Mutating a minibinder against an Oscillatoriales DUF4058 domain-containing protein

Target sequence: MPSPFPGMDPYLEHPDFWQETHNRLIVAIAESILVEIDLLRRGEAMPILNNSIQSDYRVLISRSNRRPLAELYAFNLPDSLPIFLLPLREEDVEPIVNLQELLTGVYDRAGYDYRIDYHRDPIPSLSEQNLIWAKELLQSIE

Starting binder: SPEEEPVPLSDEEWDKKESAFDDDVDDDDEKVYIQLVKIDPAKGTGTFGQLQIVDREDGSTTVFLLAGKFTQPDPNDPNKVTLEFTPVKLQ

Backbone model:
């Protein structure tokens, strides 16, 4: 059974799930490139940027040879997840990354529909507005 | 160690620690970064996942995955960011 939420599922932000969900999404993006993933060694971390934007989530895309230029996709819990082009070599056709579709796959493969108790309030707590929004969506799974 | 807590790093310590994690990446390699961030705007804390795509001169491509938590006490000062890395596992 898919998530009852059209975008990000606020129950996935639970400390028991969030690191797994976050990691699985990053891996799913990487697998769309069809190249070897190196988990034994660490690359360089890009700085966490642009804190003047008030948003729940951010996707930031940067090329080392085009600093300080970057693509920023900021979105909130009720929003659809972004679609973006995966930046590859200039001669290659850049694949489209549909992050919402990738999240749907992660949710299914991780079995979150069996692991989440939607009859409890989400943790961490939602704002009053977001809780009302979530409760309306959850009425359909009774 | 019973109280291993993240230690705030200065800009210089951050540069040194970041370089220590980057043994196989040449400064001349072309790099693309994709970073997915969940942020708590009230606390300036959150989690990040990052994909670094490295195009090497021999034509090969390698992808590195990073994940962790961050704290940025002053949202207008990107130099005051503390990172705590967490393992990335395939499952």
């Amino acid at each position: 059974m898919p998530s009852p939420f059209p975008g990000m599922d606020p129950y996935l932000e639970h400390p028991d799930f969030w690191q797994e969900t976050h990691n699985r999404l990053i891996v799913a993006i990487a697998e769309s490139i069809l190249v070897e993933i190196d988990l034994l060694r660490r690359g360089e971390a890009m700085p966490i940027l642009n804190n003047s934007i008030q948003s729940d989530y951010r996707v930031l895309i940067s090329r080392s040879n085009r600093r300080p230029l970057a693509e920023l996709y900021a979105f909130n819990l009720p929003d659809s997840l972004p679609i973006f082009l995966l930046p590859l070599r200039e001669e290659d056709v850049e694949p489209i990354v549909n992050l919402q579709e990738l999240l749907t796959g992660v949710y299914d493969r991780a079995g979150y529909d069996y692991r989440i108790d939607y009859h409890r309030d989400p943790i961490p707590s939602l704002s009053e507005q977001n809780l009302i929004w979530a409760k309306e969506l959850l009425q359909s799974i009774e | 160690s019973p109280e291993e807590e993240p230690v705030p790093l200065s800009d210089e310590e951050w540069d040194k620690k970041e370089s220590a994690f980057d043994d196989d990446v040449d400064d001349d390699d072309e790099k693309v970064y994709i970073q997915l961030v969940k942020i708590d705007p009230a606390k300036g804390t959150g989690t990040f996942g990052q994909l670094q795509i490295v195009d090497r001169e021999d034509g090969s491509t390698t992808v590195f995955l990073l994940a962790g938590k961050f704290t940025q006490p002053d949202p207008n000062d990107p130099n005051k960011v503390t990172l705590e890395f967490t393992p990335v596992k395939l499952q």

All structures and binding effects here came from computation, and none was measured.

1. The first mutant changed the binder's Q to R at position 50, D to Y at 55 and G to P at 59, all in strands. Q50 had hydrogen-bonded to the backbone of target E44 and M46, D55 had formed a salt bridge with target R89, and G59 had grazed that arginine. The mutant scored far below the starting design, which remained the template. No reliable complex emerged. Proline may have disrupted its strand, but the three effects could not be separated.

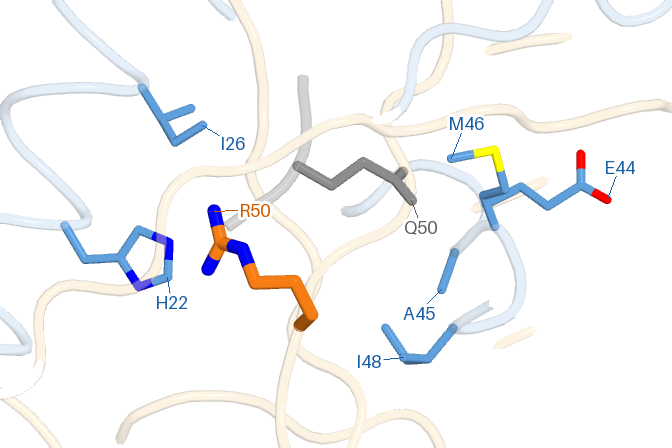
Q50R laid onto the earlier pose near target E44, A45 and M46, with the old side chain gray, the new one orange and target residues blue. These views use one predicted model apiece and draw its polar contacts as dashes; the discussion ignores those that don't recur across predictions.

2. Next came three other strand mutations: Y to K at position 33, G to N at 49 and F to M at 70. Y33 had contacted target E44, M46 and S62, the G49 backbone had bonded to target H22, and F70 had rested on target I48. This combination ranked far worse and was dropped. Its placement was too uncertain to read contacts from, though removing two aromatic rings may have contributed.

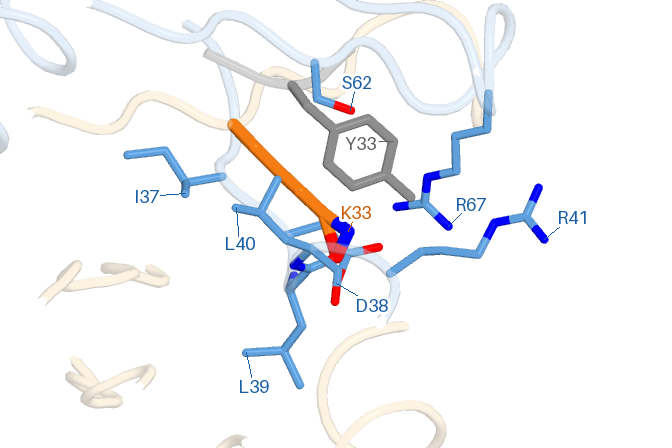
Y33K with target residues I37 to R41, S62 and R67.

3. Two strand residues grew, V to I at position 37 and L to Y at 65. V37 had paired its backbone with target R58, while L65 had lain against target I26 and I37. The pair was predicted to weaken binding greatly and was discarded. With no trustworthy pose, I could only guess that tyrosine was too bulky or polar for that hydrophobic patch.

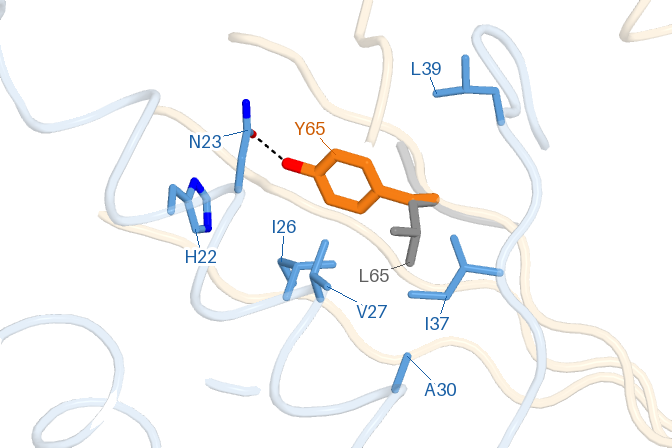
L65Y near target I26, V27, A30, I37 and L39.

4. This mutant combined E to K at position 5, T to W at 61 and F to K at 64, again in strands. E5 had lacked a steady partner, T61 had touched target V35, and F64 had brushed target D38 and R42. It came out ahead in the prediction and became the template. K5 paired its backbone with target A70, W61 spread across target V35, L88 and R89, and K64 leaned on target L40. Added strand pairing and buried surface probably helped, though no mutation earned individual credit.

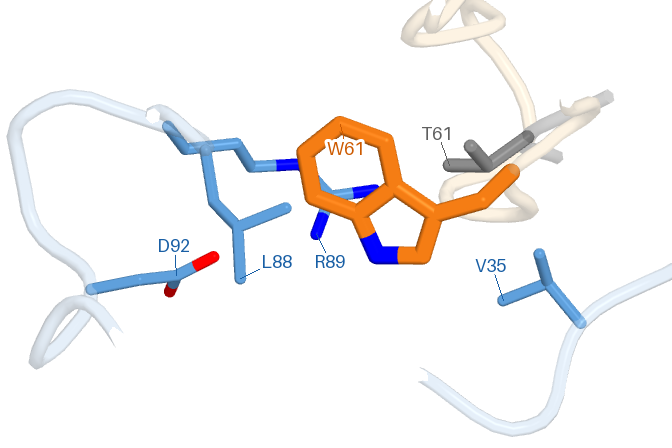
T61W beside target V35, L88, R89 and D92.

5. D to K at strand position 55 was paired with T to V at loop position 86. D55 had held its salt bridge to target R89, and T86 had only skimmed target Q19. The mutant scored above the template and replaced it. K55 had no steady partner, while V86 settled against target Q19. The salt bridge was evidently dispensable, perhaps because solvent-exposed charge pairs often contribute little.

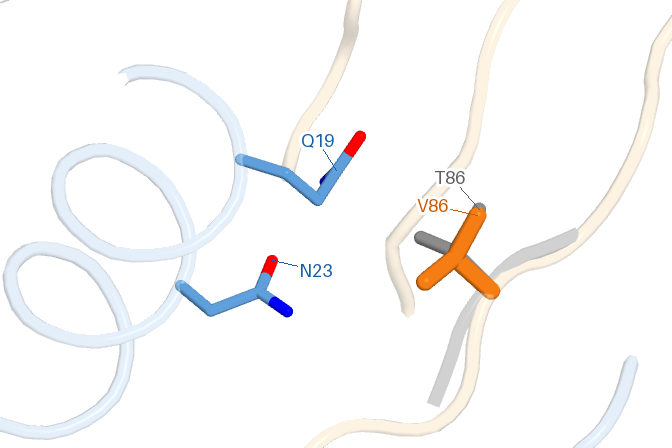
T86V with target Q19 and N23.

6. The next strand mutations were I to G at position 39 and L to K at 65. I39 had paired with target D56 and touched R58; L65 had nestled among target V27, A30, I37 and L39, with backbone bonds to D38 and L40. The result was far inferior by the score and was rejected. The pose shifted, both positions lost their backbone pairing, and K65 lay against target N23, I26 and V27. Flexible glycine in a strand and a charge in a hydrophobic patch were both plausible causes.

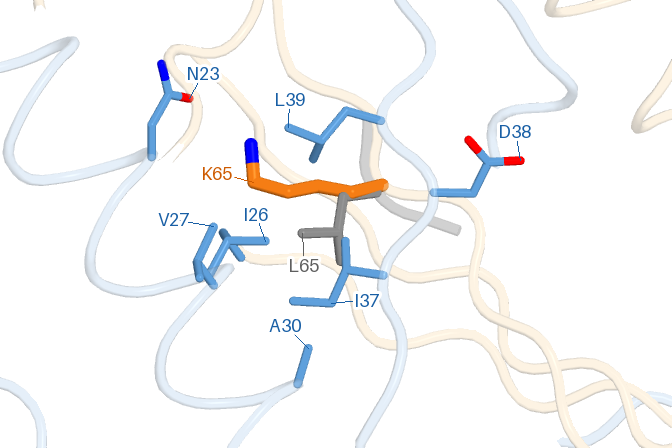
L65K among target N23, I26, V27, A30 and I37 to L39.

7. In the binder's helix, W to L at position 14 replaced a ring that had touched target M46 and R67. The ranking was essentially unchanged, so the template stayed. L14 met target P68 instead, which may have compensated.

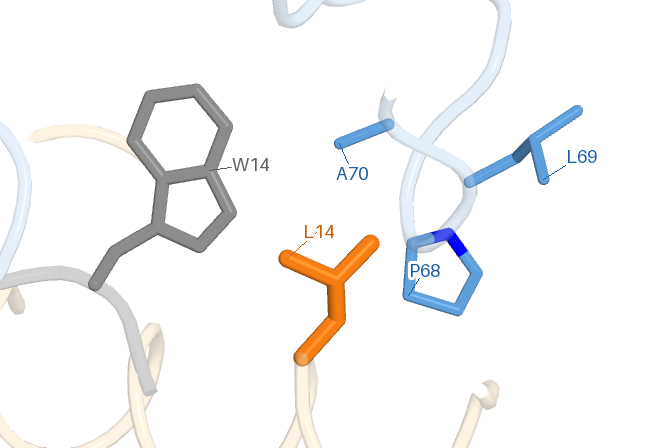
W14L near target P68, L69 and A70, with the old binder laid onto the new pose.

8. E to P at position 4 altered an N-terminal loop residue with no consistent target contact. This was predicted to strengthen binding, and the mutant became the template. P4 rested against target E71 and Y73, while binder S1, P2 and P8 gained contacts with target I83, S80 and L69, respectively. Proline probably stiffened the tail while offering a nonpolar ring to the tyrosine.

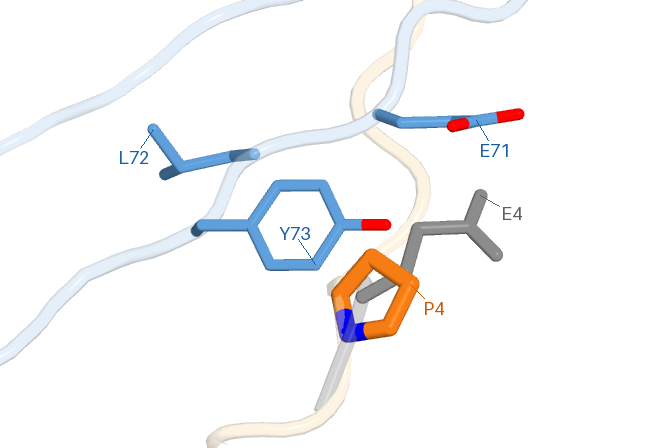
E4P beside target E71, L72 and Y73.

9. P to L at position 41 changed a loop residue that had just reached target D56. It scored level with the template and was not kept. L41 touched target Q54, a polar partner that presumably offered leucine little.

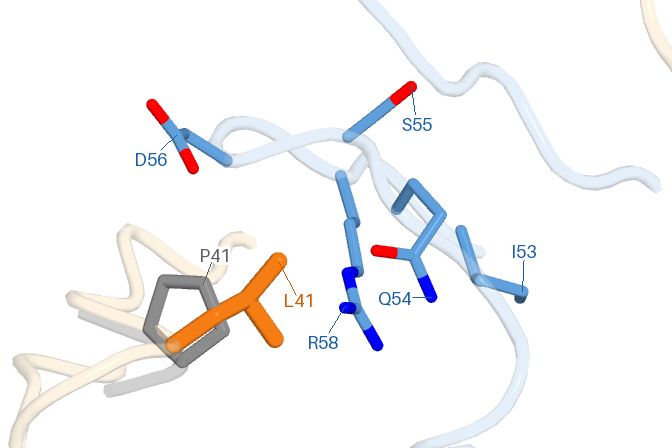
P41L with target I53 to D56 and R58.

10. E to D at position 57 shortened a loop side chain in marginal contact with target R89. The prediction hardly moved, and E57 was retained. D57 had no steady partner, suggesting that the original contact mattered little.

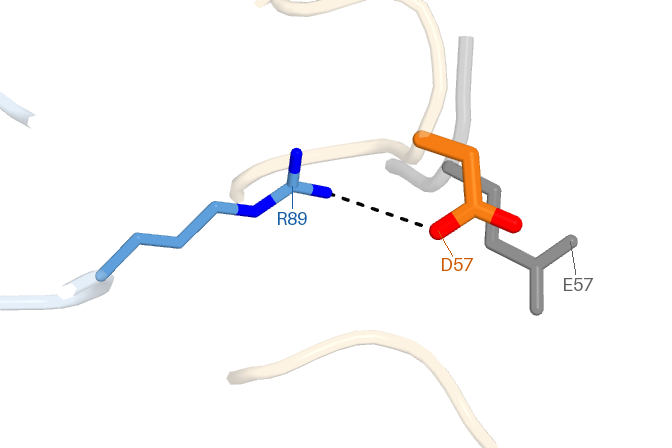
E57D and target R89.

11. Three mutations came together: K to L at helix position 17, P to L at 41 and W to T at 61. K17 had touched target S62, P41 had grazed target D56, and W61 had covered target L88. The mutant ranked about even, leaving the template in place. L17, L41 and T61 met target I48, Q54 and V35, respectively. Tryptophan therefore seemed nonessential at 61, although new contacts could have masked its loss.

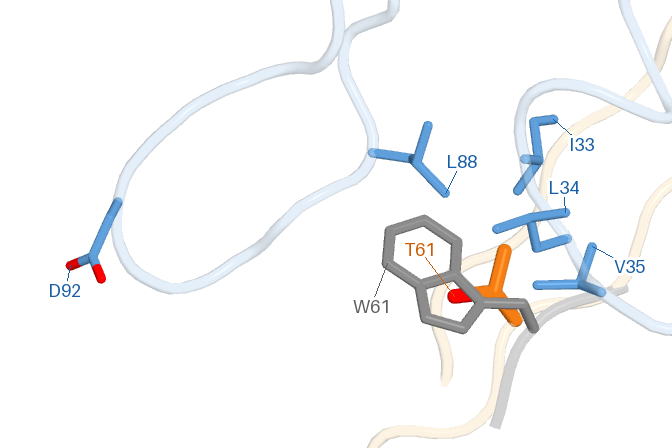
W61T near target I33, L34, V35, L88 and D92.

12. This mutant carried K to V at position 5, G to Q at 49 and K to W at 55, all in strands. K5 had paired its backbone with target L72, G49 had sat lightly against target H22 and I26, and K55 had brushed target R89. It came out behind in the prediction and was set aside. V5 kept the pairing, Q49 hydrogen-bonded to target H22 and N23, and W55 covered target L88 and R89. These gains did not explain the decline. Crowding at 49 was possible, since the asparagine mutant had also fallen behind, but neither substitution was tested alone.

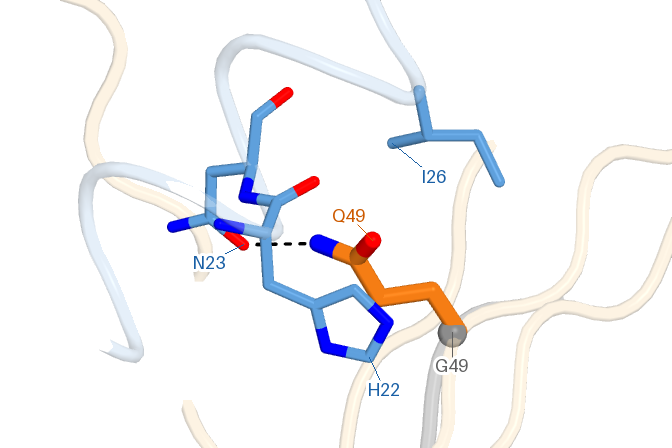
G49Q beside target H22, N23 and I26.

13. E to V at position 30 accompanied L to I at 36 in the same strand. E30 had touched target R89, and L36 had fitted against target L25, I26 and I29. The score was comparable, and the template stood. V30 added target L88, while I36 switched to target H22 and V59, apparently an even trade overall.

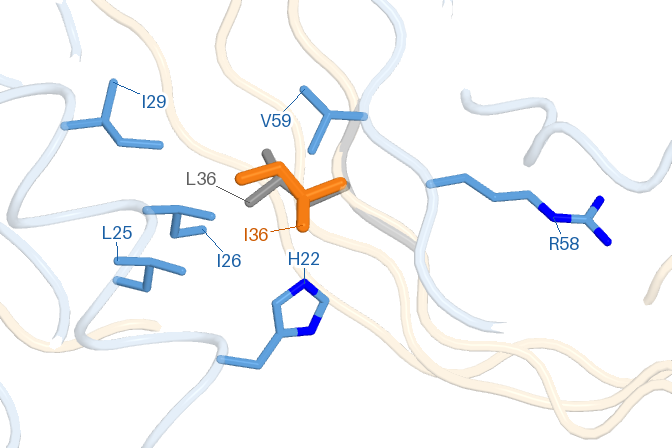
L36I among target H22, L25, I26, I29, R58 and V59.

14. L to V at position 65 trimmed the strand residue lying against target I26, V27, A30 and L39. Predicted binding was about the same, and leucine stayed. V65 kept target I26 and L39, plus the backbone bonds to D38 and L40. Unlike tyrosine or lysine, valine was compact and nonpolar, which likely sufficed.

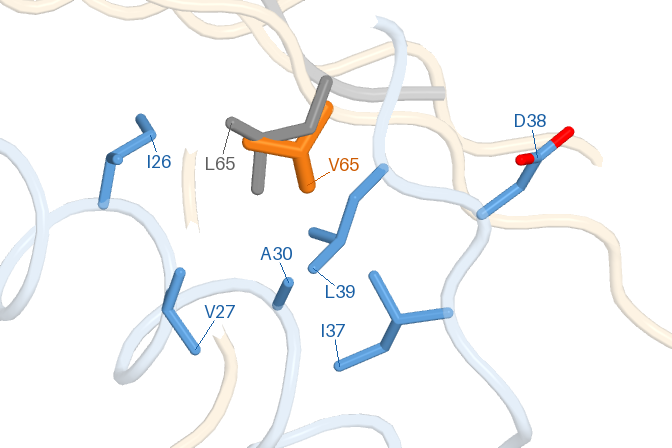
L65V near target I26, V27, A30 and I37 to L39.

15. S to N at position 19 changed a helix residue at the fringe of target E44. The mutant roughly tied with the template and was not adopted. N19 remained just as peripheral, which probably explained the tie.

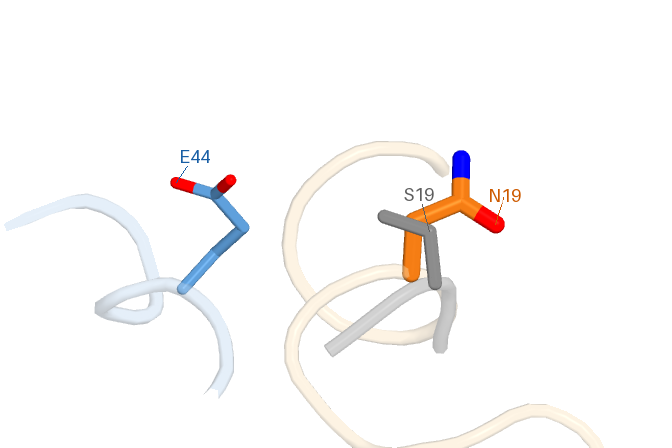
S19N and target E44.

16. K to Y at position 17 replaced the helix lysine resting on target S62. It ranked worse, so lysine was kept. Y17 moved to target L60, and binder K38 and I39 lost side-chain contact with target D56. Since leucine had been tolerated here alongside other mutations, the bulky ring seemed a likelier cause than the lost charge.

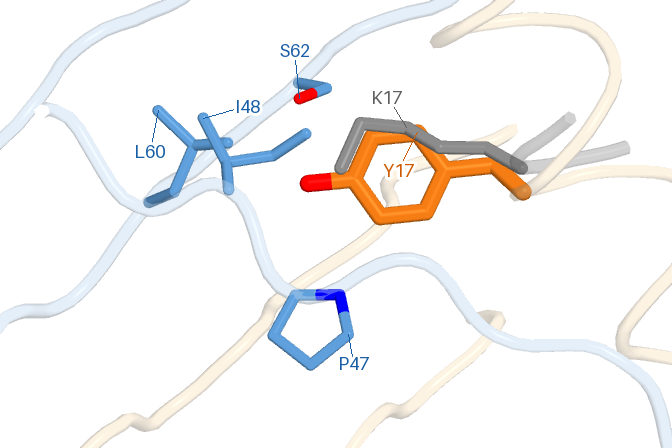
K17Y with target P47, I48, L60 and S62.

The best design was mutant 8, which ranked far better than the start and had a confidently predicted interface. It carried E to P at position 4, E to K at 5, D to K at 55, T to W at 61, F to K at 64 and T to V at 86.

Final binder: SPEPKPVPLSDEEWDKKESAFDDDVDDDDEKVYIQLVKIDPAKGTGTFGQLQIVKREDGSWTVKLLAGKFTQPDPNDPNKVTLEFVPVKLQ

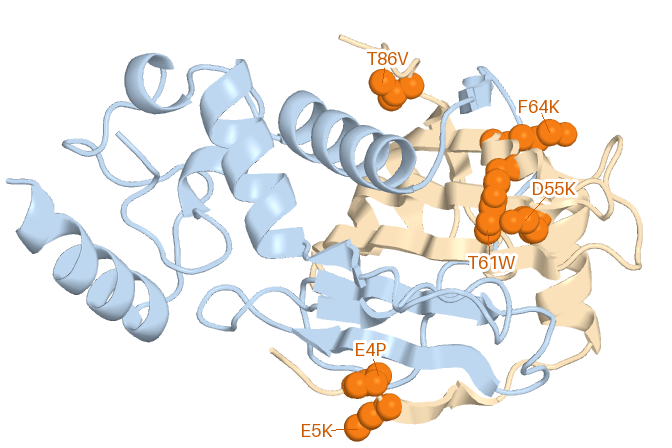
The final complex, with the target pale blue, the binder pale orange and side chains differing from the start as orange spheres.

The predictions favored a binder that paired backbones with the target in three places: binder 5–9 along target P68–L72, binder 31–39 along target D56–S64, and binder 63–65 along target D38–L40. Aliphatic side chains at binder 36, 51 and 65 covered the target helix around I26, with leucine or valine acceptable at 65. Binder K38 retained its salt bridge to target E13, whereas target R89 needed no acidic partner at 55.

The clearest single gain was proline at binder 4, against target Y73. K5, W61, K64, K55 and V86 were favored only in groups, while binder 14, 19, 41 and 57 tolerated the substitutions tried. The predictions argued against tyrosine at 17 and, less certainly because mutations were combined, against tyrosine or lysine at 65, larger residues at 49, and glycine at 39 or proline at 59 within the strands.